The target was the phosphocarrier protein HPr from Chlamydiia: MSIQSPMERCKAKGIFVVRNERGLHTRPSTEIVKCAAAFKSDVRLTYQKTEVNAKSLLGILMLAATRGSRISVTATGDDAQQAVETLLDLARNKFNINY

The starting binder was a nanobody, numbered here sequentially along its chain: QVKLEESGGGLVQAGGSLRLSCAASERLSSNDYLAWFRQAPGAEREFVAVISWSNGRTYYADSVKGRFTISRDNAKVTVYLQMNNLKREDTAVYFCAVINDSSTGIGPEEVSYWGQGTQVTVSS

Predicted structure:
């Protein structure tokens, strides 16, 4: 278990599964960018050894993640834990996209 | 100063094919994306296709998916757009563009460098 001090950058990790029928197409990917951009932390998504900036729409689209894909989320910064938790919550709701 | 030079535009009959090229004046970053946009008369520039410079992954607008193919040649610092089964609504000026990894969107406002454009006209 890592112990975070006031002087260190916070790190957080999580995993979500893509539940959207069409995968991470433009609409759910835009929602990821909007969510990540609200936080100051550096937020990264990793899929099949490719790591992309979660604040980059093109980066996320290039993952080509389909339904069922497991996406690792990592964040570094003072608000990293909240960034990961919020993004995972959004993913559980299919990024508010019914398809 | 990255300069982008498009070529390959012209007049083509509906159902025909055309291949656009875009040569960059200098090497691009591994984090760069090359894209094609187009602008019909009286319209705003709209996204067409994009390719990751480093790994060749692609993404297409719905209106061209299955008909257009973007590709690259890293040695020549050149990106291509193969356009098949052209339709009258594909008539536009096509622009080559560079977008870097820091961009949060895919619209024309995210473009770092634009080419001059090349005209594609599809006739009946």
């Amino acid at each position: 278990m890592s112990i975070q001090s006031p002087m260190e950058r916070c790190k957080a990790k999580g995993i979500f599964v893509v539940r959207n029928e069409r995968g991470l197409h433009t609409r759910p990917s835009t929602e990821i960018v909007k969510c990540a951009a609200a936080f100051k932390s550096d937020v990264r998504l990793t899929y099949q050894k490719t790591e992309v900036n979660a604040k980059s729409l093109l980066g996320i689209l290039m993952l080509a993640a389909t339904r069922g894909s497991r996406i690792s989320v990592t964040a570094t910064g003072d608000d990293a834990q909240q960034a990961v938790e919020t993004l995972l919550d959004l993913a559980r709701n299919k990024f508010n996209i019914n398809y | 100063q990255v300069k982008l030079e498009e070529s390959g535009g012209g007049l083509v009959q509906a159902g025909g094919s055309l291949r656009l090229s875009c040569a960059a004046s200098e090497r691009l970053s591994s984090n760069d994306y090359l894209a094609w946009f187009r602008q019909a008369p009286g319209a705003e520039r709209e996204f067409v296709a994009v390719i990751s410079w480093s790994n060749g992954r692609t993404y297409y607008a719905d209106s061209v998916k299955g008909r257009f193919t973007i590709s690259r040649d890293n040695a020549k610092v050149t990106v291509y757009l193969q356009m098949n089964n052209l339709k009258r609504e594909d008539t536009a000026v096509y622009f080559c563009a560079v977008i870097n990894d820091s961009s949060t969107g895919i619209g024309p406002e995210e473009v770092s460098y634009w080419g001059q454009g090349t005209q594609v006209t599809v006739s009946s």

None of these binders was made or assayed, and all structures and binding effects are predictions.

The first variant was Y33R/R57G/T104I. In the binder, Y33 of CDR1 lay against target L58 and M62, R57 of CDR2 hydrogen-bonded to target T50 and the M62 backbone, and T104 of CDR3 rested on target V33. The variant underperformed the starting design by a wide margin in silico and could not be placed reliably. Putting a charge beside hydrophobic residues and removing the arginine's bonds were both plausible causes.

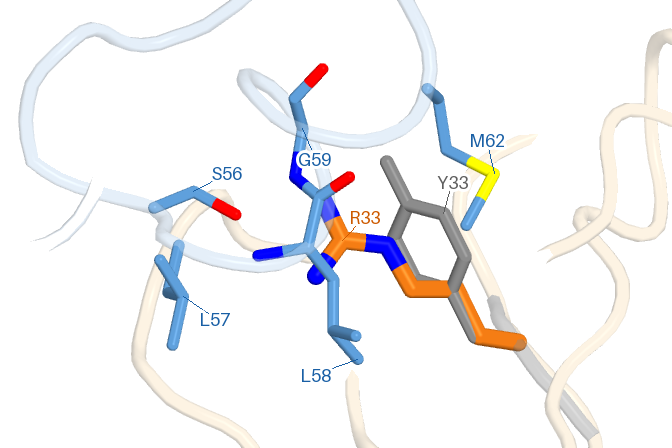
Y33R overlaid on the earlier pose near target L58 and M62, with the old side chain gray, the new one orange and target residues blue. These views use one predicted model apiece and draw its polar contacts as dashes; some don't hold up in repeat predictions, and the text doesn't count them.

T58D/G105F/I106M altered a CDR2 threonine that grazed target M62 and two CDR3 residues beside target L57 and L58, where G105 made marginal contact and I106 packed against both leucines. The modelled interaction got weaker. No dependable pose emerged, although a phenyl ring in place of glycine may have crowded the loop.

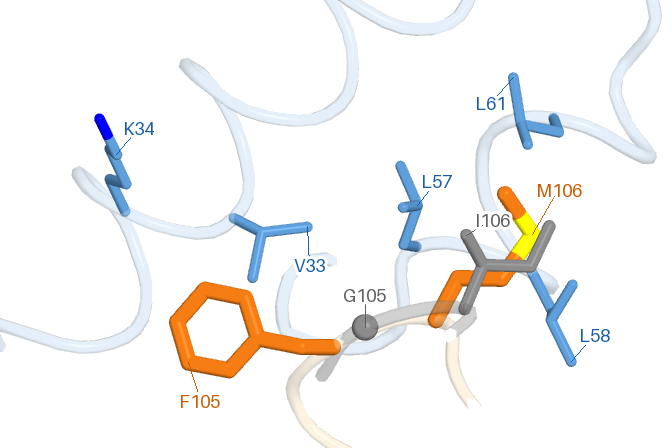
I106M and G105F near target V33, L57 and L58.

I99G/T104S trimmed two CDR3 side chains, which had contacted target L58 and V33, respectively. This variant greatly outperformed the start in silico and became the baseline. The nanobody settled into a different position, with G99 making no persistent contact and S104 lying against target K55. Framework residues F37 and F47 now met target L58, and binder D101 formed a salt bridge with target R44. In exchange, binder V50, R57 and Y59 gave up their packing with target L58, packing with M62 and hydrogen bond to T26, respectively. Removing the isoleucine may have let the target leucine reach the framework aromatics.

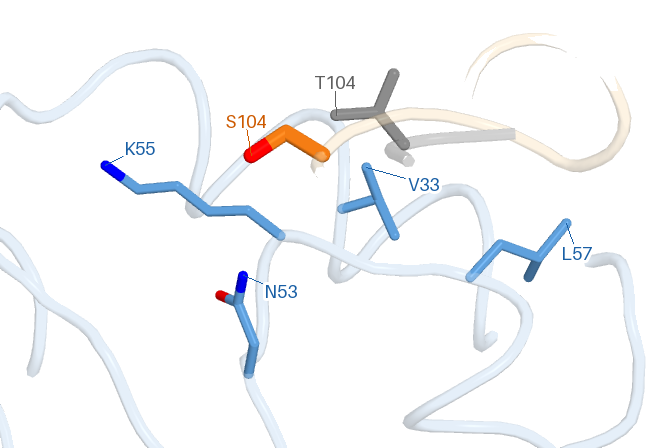
T104S with target V33, N53, K55 and L57.

In I51L/I106Y, the CDR2 isoleucine had only brushed target M62, whereas I106 had contacted target T30, V33 and L57. The modelled interaction got stronger, and both mutations were carried forward. L51 remained peripheral, while Y106 lay along the target helix over T30, V33 and K34. A broad ring suits such a partly polar surface and can cover the aliphatic stem of a lysine, making tyrosine the likelier contributor.

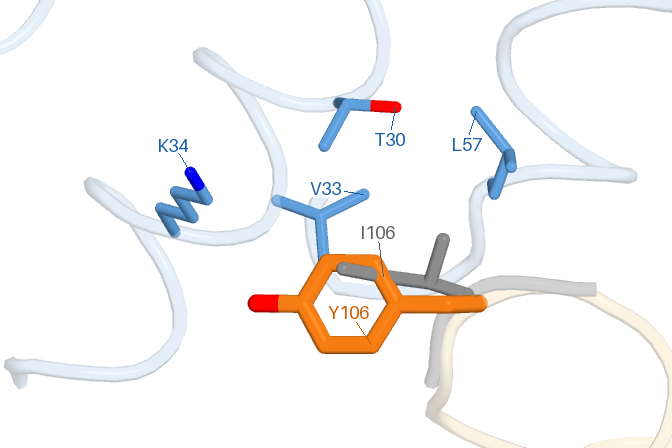
I106Y with target T30, V33, K34 and L57.

S52L/G99I enlarged a CDR2 serine at the edge of target M62 and returned isoleucine to position 99, where glycine had no lasting contact. Relative to the baseline, the modelled interaction became much weaker. L52 packed against M62, and I99, V50 and Y106 of the binder engaged target L58. However, F37 and F47 lost that leucine, and F47 also lost target L61. This suggested that a bulky residue at 99 kept the framework off the target.

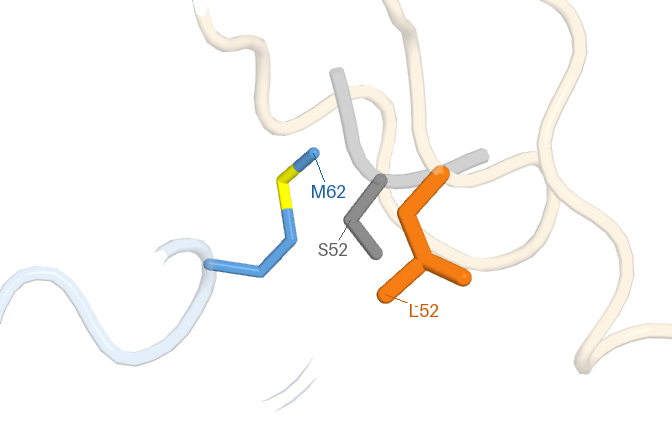
S52L beside target M62.

Y106M/E110M replaced the tyrosine covering target T30, V33 and K34, together with a CDR3 glutamate that contacted target S56 and L58 and hydrogen-bonded to S56 and the backbone of L57 and L58. The variant underperformed in silico. M106 kept the tyrosine's partners and added L57, while M110 touched both leucines without the hydrogen bonds. The glutamate probably capped exposed amides at the start of that target helix, a role methionine fills poorly.

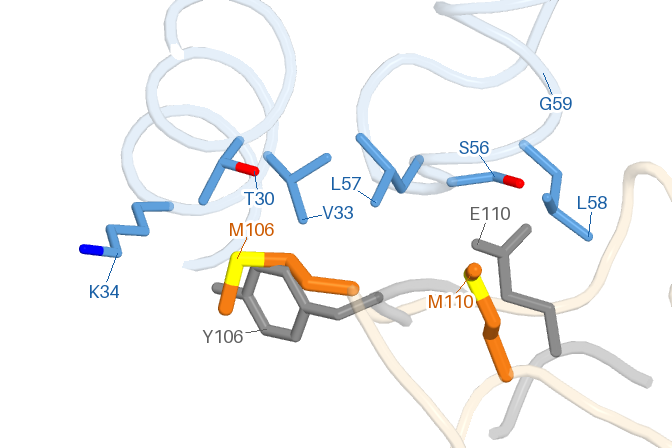
Y106M and E110M with target T30, V33, K34, S56, L57 and L58.

N55G/Y106I removed a CDR2 asparagine that hydrogen-bonded to target T50 and restored isoleucine in place of the helix-covering tyrosine. A weaker modelled interaction resulted. G55 had no stable partner, and I106 retained only target V33, although binder E110 gained packing with target L57. Either the missing bond or the reduced helix coverage could have been responsible.

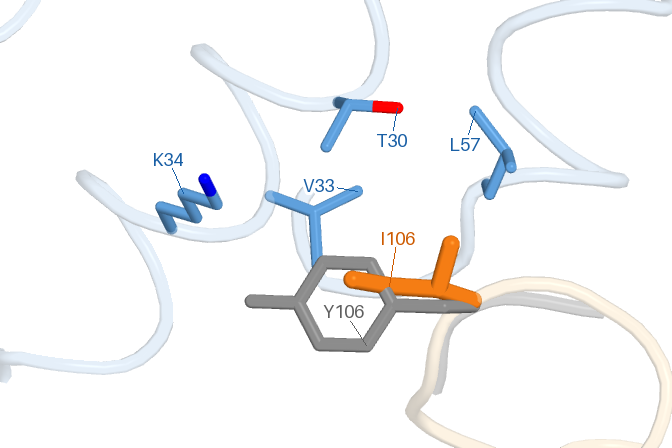
Y106I near target T30, V33, K34 and L57.

L51I/S104T reversed two earlier mutations. L51 had skimmed target M62, and S104 had hydrogen-bonded to target N53 and rested on K55. The variant performed about as well as the baseline in silico and was not kept. I51 stayed peripheral, and T104 held K55 without the N53 bond. Binder R57 gained contact with target T50, while F47 lost target L61. Both positions seemed tolerant of these conservative exchanges, which pointed to I99G and I106Y as the main sources of the earlier gains.

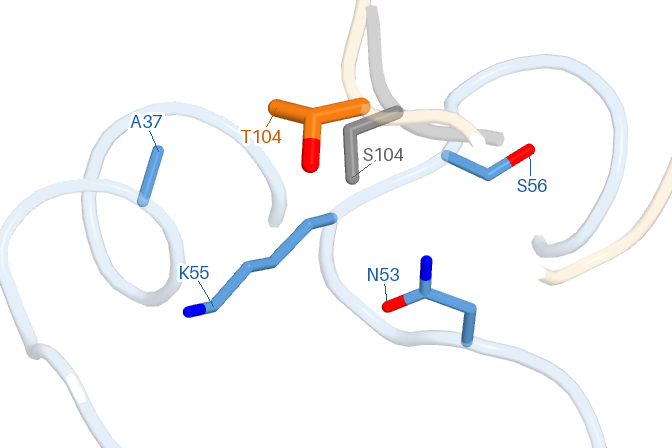
S104T with target N53, K55 and S56.

D101P/Y106I paired the same tyrosine replacement with mutation of the CDR3 aspartate, which had a salt bridge to target R44 and a backbone hydrogen bond to target N53. It underperformed severely in silico. P101 preserved the N53 bond but could not pair with the arginine, and I106 contacted target V33 and L57. Binder N55 also lost its bond to target T50. The drop exceeded that of N55G/Y106I, suggesting that the charge or backbone flexibility of D101 mattered.

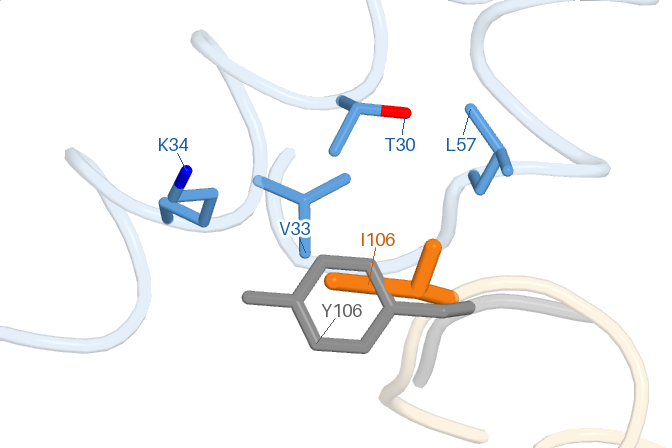
Y106I beside target T30, V33, K34 and L57.

N55G/D101P/E110D changed the binder's polar links to target T50, to R44 and N53, and to S56 through L58, respectively. The modelled interaction got far weaker, and the binding mode was left uncertain. Aspartate keeps the charge of glutamate but may have been too short to reach the target backbone, though the other two mutations could also have explained the result.

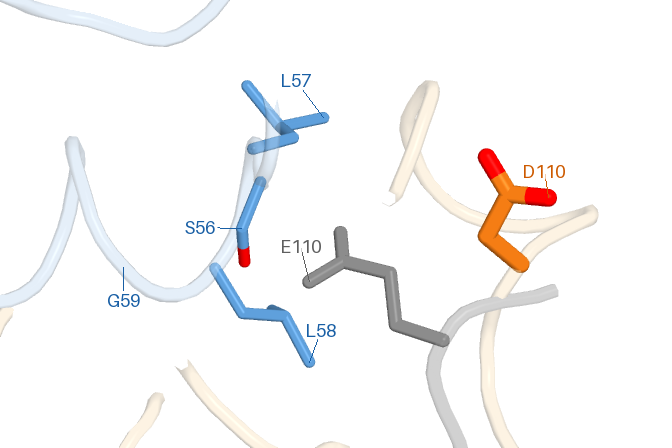
E110D near target S56, L57, L58 and G59.

L51I/S52L/S104T altered the two CDR2 residues at the fringe of target M62 and the serine contacting target N53 and K55. It outperformed the baseline in silico and replaced it, with all three mutations retained. I51 remained marginal and T104 lay against K55, while L52 packed against M62. Binder R57 gained contact with target T50 and a bond to the M62 backbone, and D101 added a backbone bond to target R44. Since L51I/S104T alone had been neutral, the gain could be assigned to S52L, probably through hydrophobic coverage of the methionine. That also implicated G99I in the decline of S52L/G99I.

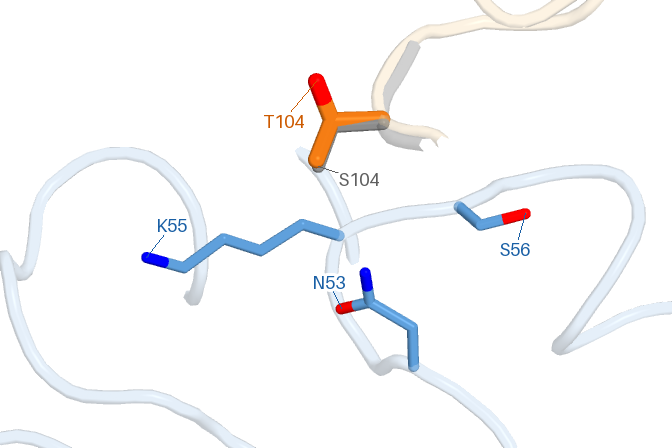
S104T alongside target N53, K55 and S56.

R57V/Y59Q/Y106W followed. Binder R57 now hydrogen-bonded to target Q48 and the backbone of M62 and L63, and lay against T50, M62 and L63. Y59 of CDR2 contacted target L61, and Y106 still covered its helix. The variant fell far short of the new baseline in silico, with no trustworthy pose. Valine could not reproduce the arginine's side-chain bonds, but the effects of the two aromatic replacements could not be separated from that loss.

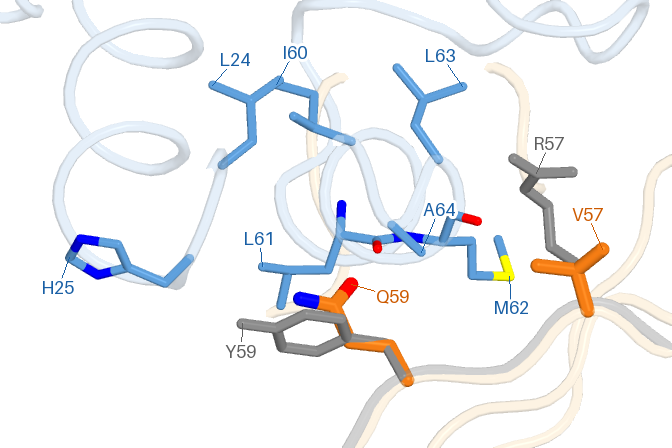
R57V and Y59Q overlaid on the earlier pose near target L61, M62, L63 and A64.

Y106L/E110Y exchanged the ring over target T30, V33 and K34 and the carboxylate bonded to target S56, L57 and L58. The modelled interaction weakened sharply. The complex was too uncertain for contacts to be read, but a bulky, uncharged tyrosine seemed ill suited to the glutamate's site.

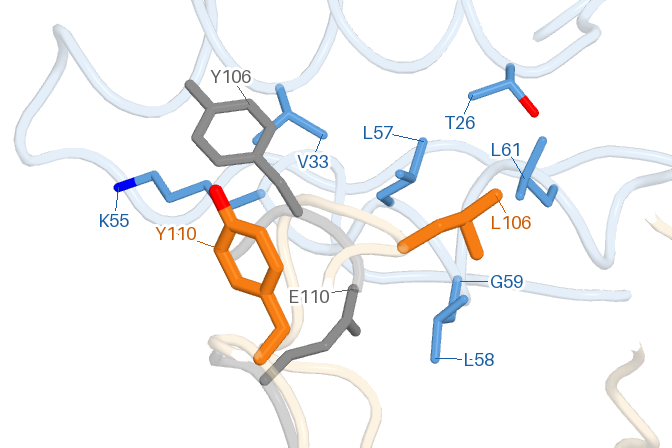
Y106L and E110Y overlaid on the earlier pose near target V33, L57 and L58.

Y33L/R57Q/Y106Q replaced the tyrosine on target L58 and M62, the arginine spanning target Q48, T50, M62 and L63, and the tyrosine on the K34 helix. In silico, it underperformed heavily. L33 kept both partners. Q57 preserved the backbone bonds and M62 packing but lost Q48 and T50, and Q106 touched only target V33. The shorter reach at 57 and the missing ring at 106 were likely contributors.

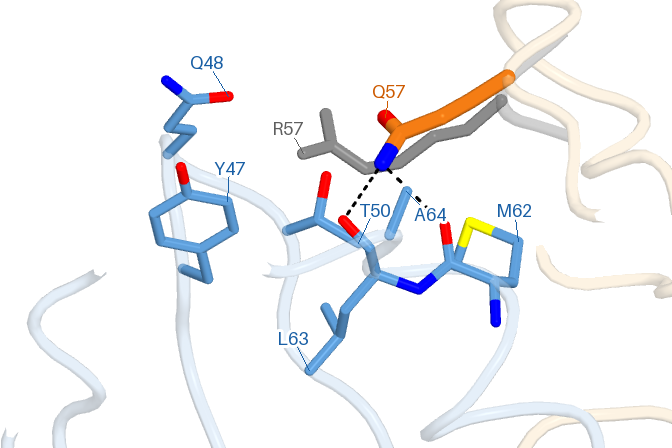
R57Q with target Q48, T50, M62 and L63.

S103K/Y106V mutated a CDR3 serine whose backbone bonded to target N53, along with the tyrosine over target T30, V33 and K34. The modelled interaction was much weaker. K103 only skirted target N53, K55 and S56, and V106 contacted V33 and L57. Binder D101 made further contact with N53 but lost its backbone bond to target R44. A lysine near target K55 may have been unfavorable, and valine covered less of the helix.

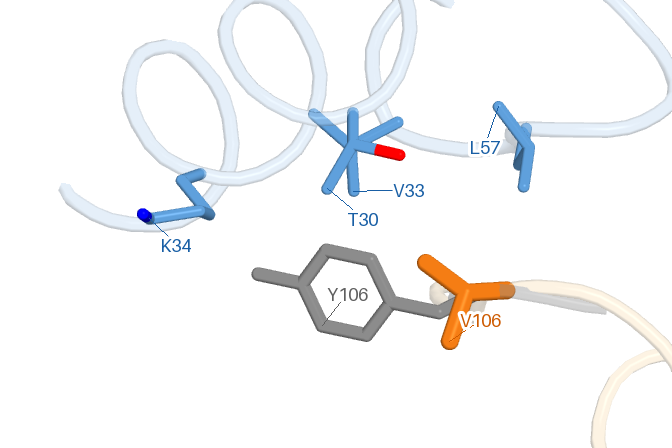
Y106V near target T30, V33, K34 and L57.

In L52I/G105P, the leucine had packed against target M62, and the glycine had formed main-chain hydrogen bonds with the backbone of target K55 and L57. This variant underperformed by a large margin in silico and gave no reliable pose. Proline lacks an amide hydrogen and restricts the backbone, so it probably disrupted that pairing, although altered branching at 52 may have contributed.

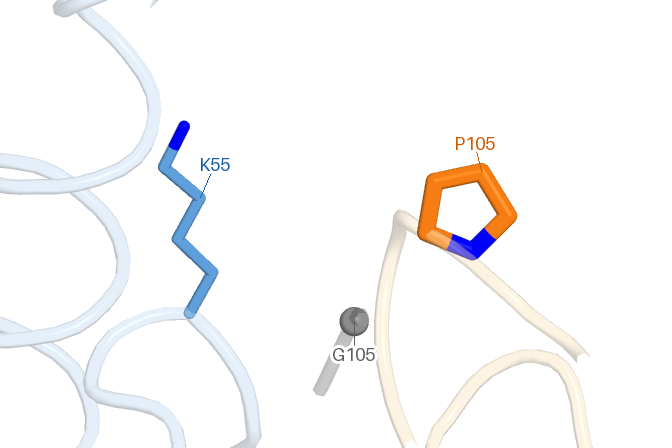
G105P overlaid on the earlier pose beside target K55.

D101Y/G105T changed the same backbone-paired glycine and the aspartate that bonded to target R44 and N53. The modelled interaction again became far weaker, and the nanobody's position was unresolved. Tyrosine could not form the salt bridge, and threonine may have crowded the close approach of the two backbones.

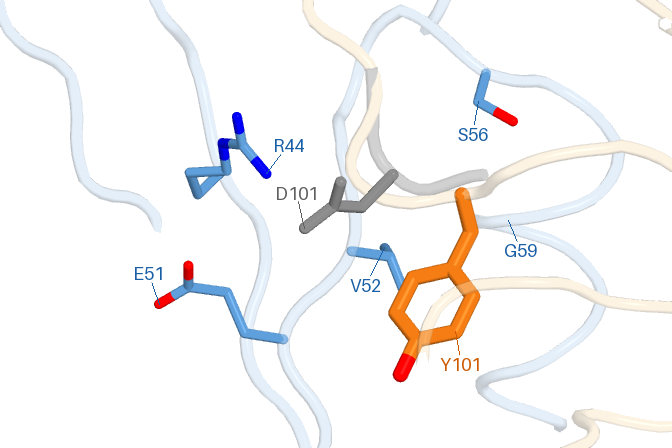
D101Y near target R44, E51 and V52.

The best design overall was therefore the baseline established by L51I/S52L/S104T. It differed from the start only by S52L, I99G and I106Y, had a confidently predicted interface, and greatly outperformed the starting nanobody in silico.

Its sequence was: QVKLEESGGGLVQAGGSLRLSCAASERLSSNDYLAWFRQAPGAEREFVAVILWSNGRTYYADSVKGRFTISRDNAKVTVYLQMNNLKREDTAVYFCAVGNDSSTGYGPEEVSYWGQGTQVTVSS

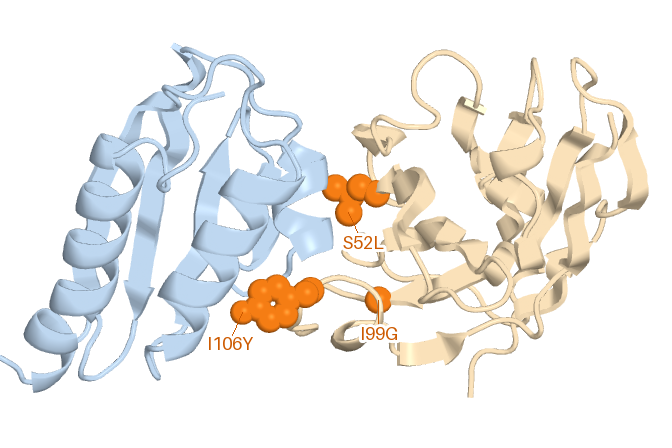
The final complex, with the target pale blue, the binder pale orange and side chains that differ from the start shown as orange spheres.

Taken together, the predictions favored a hydrophobic surface around target L58, L61 and M62, supplied by binder Y33, F37, F47, V50, L52 and Y59. Leucine at 52 had the most direct support, while glycine at 99 appeared to give the framework phenylalanines access to L58. Tyrosine at 106 suited the target helix bearing T30, V33 and K34, and every variant that replaced it underperformed, though always with other mutations present.

Around this core, the models favored acidic residues at binder 101, facing target R44, and at 110, where glutamate reached target S56 and the adjoining backbone. They also favored a long hydrogen-bond donor, arginine, at 57, asparagine at 55 for target T50, and small residues at 103 to 105, especially glycine at 105, to run along the target from N53 to L57. A salt bridge from binder D62 to target R22 was present but never probed. Conservative exchanges were tolerated at 51 and 104. The changes to avoid, on this computed and mostly combined evidence, were bulk at 99 or 105, proline at 101 or 105, loss of either CDR3 carboxylate at 101 or 110, and shorter side chains at 57 or 106.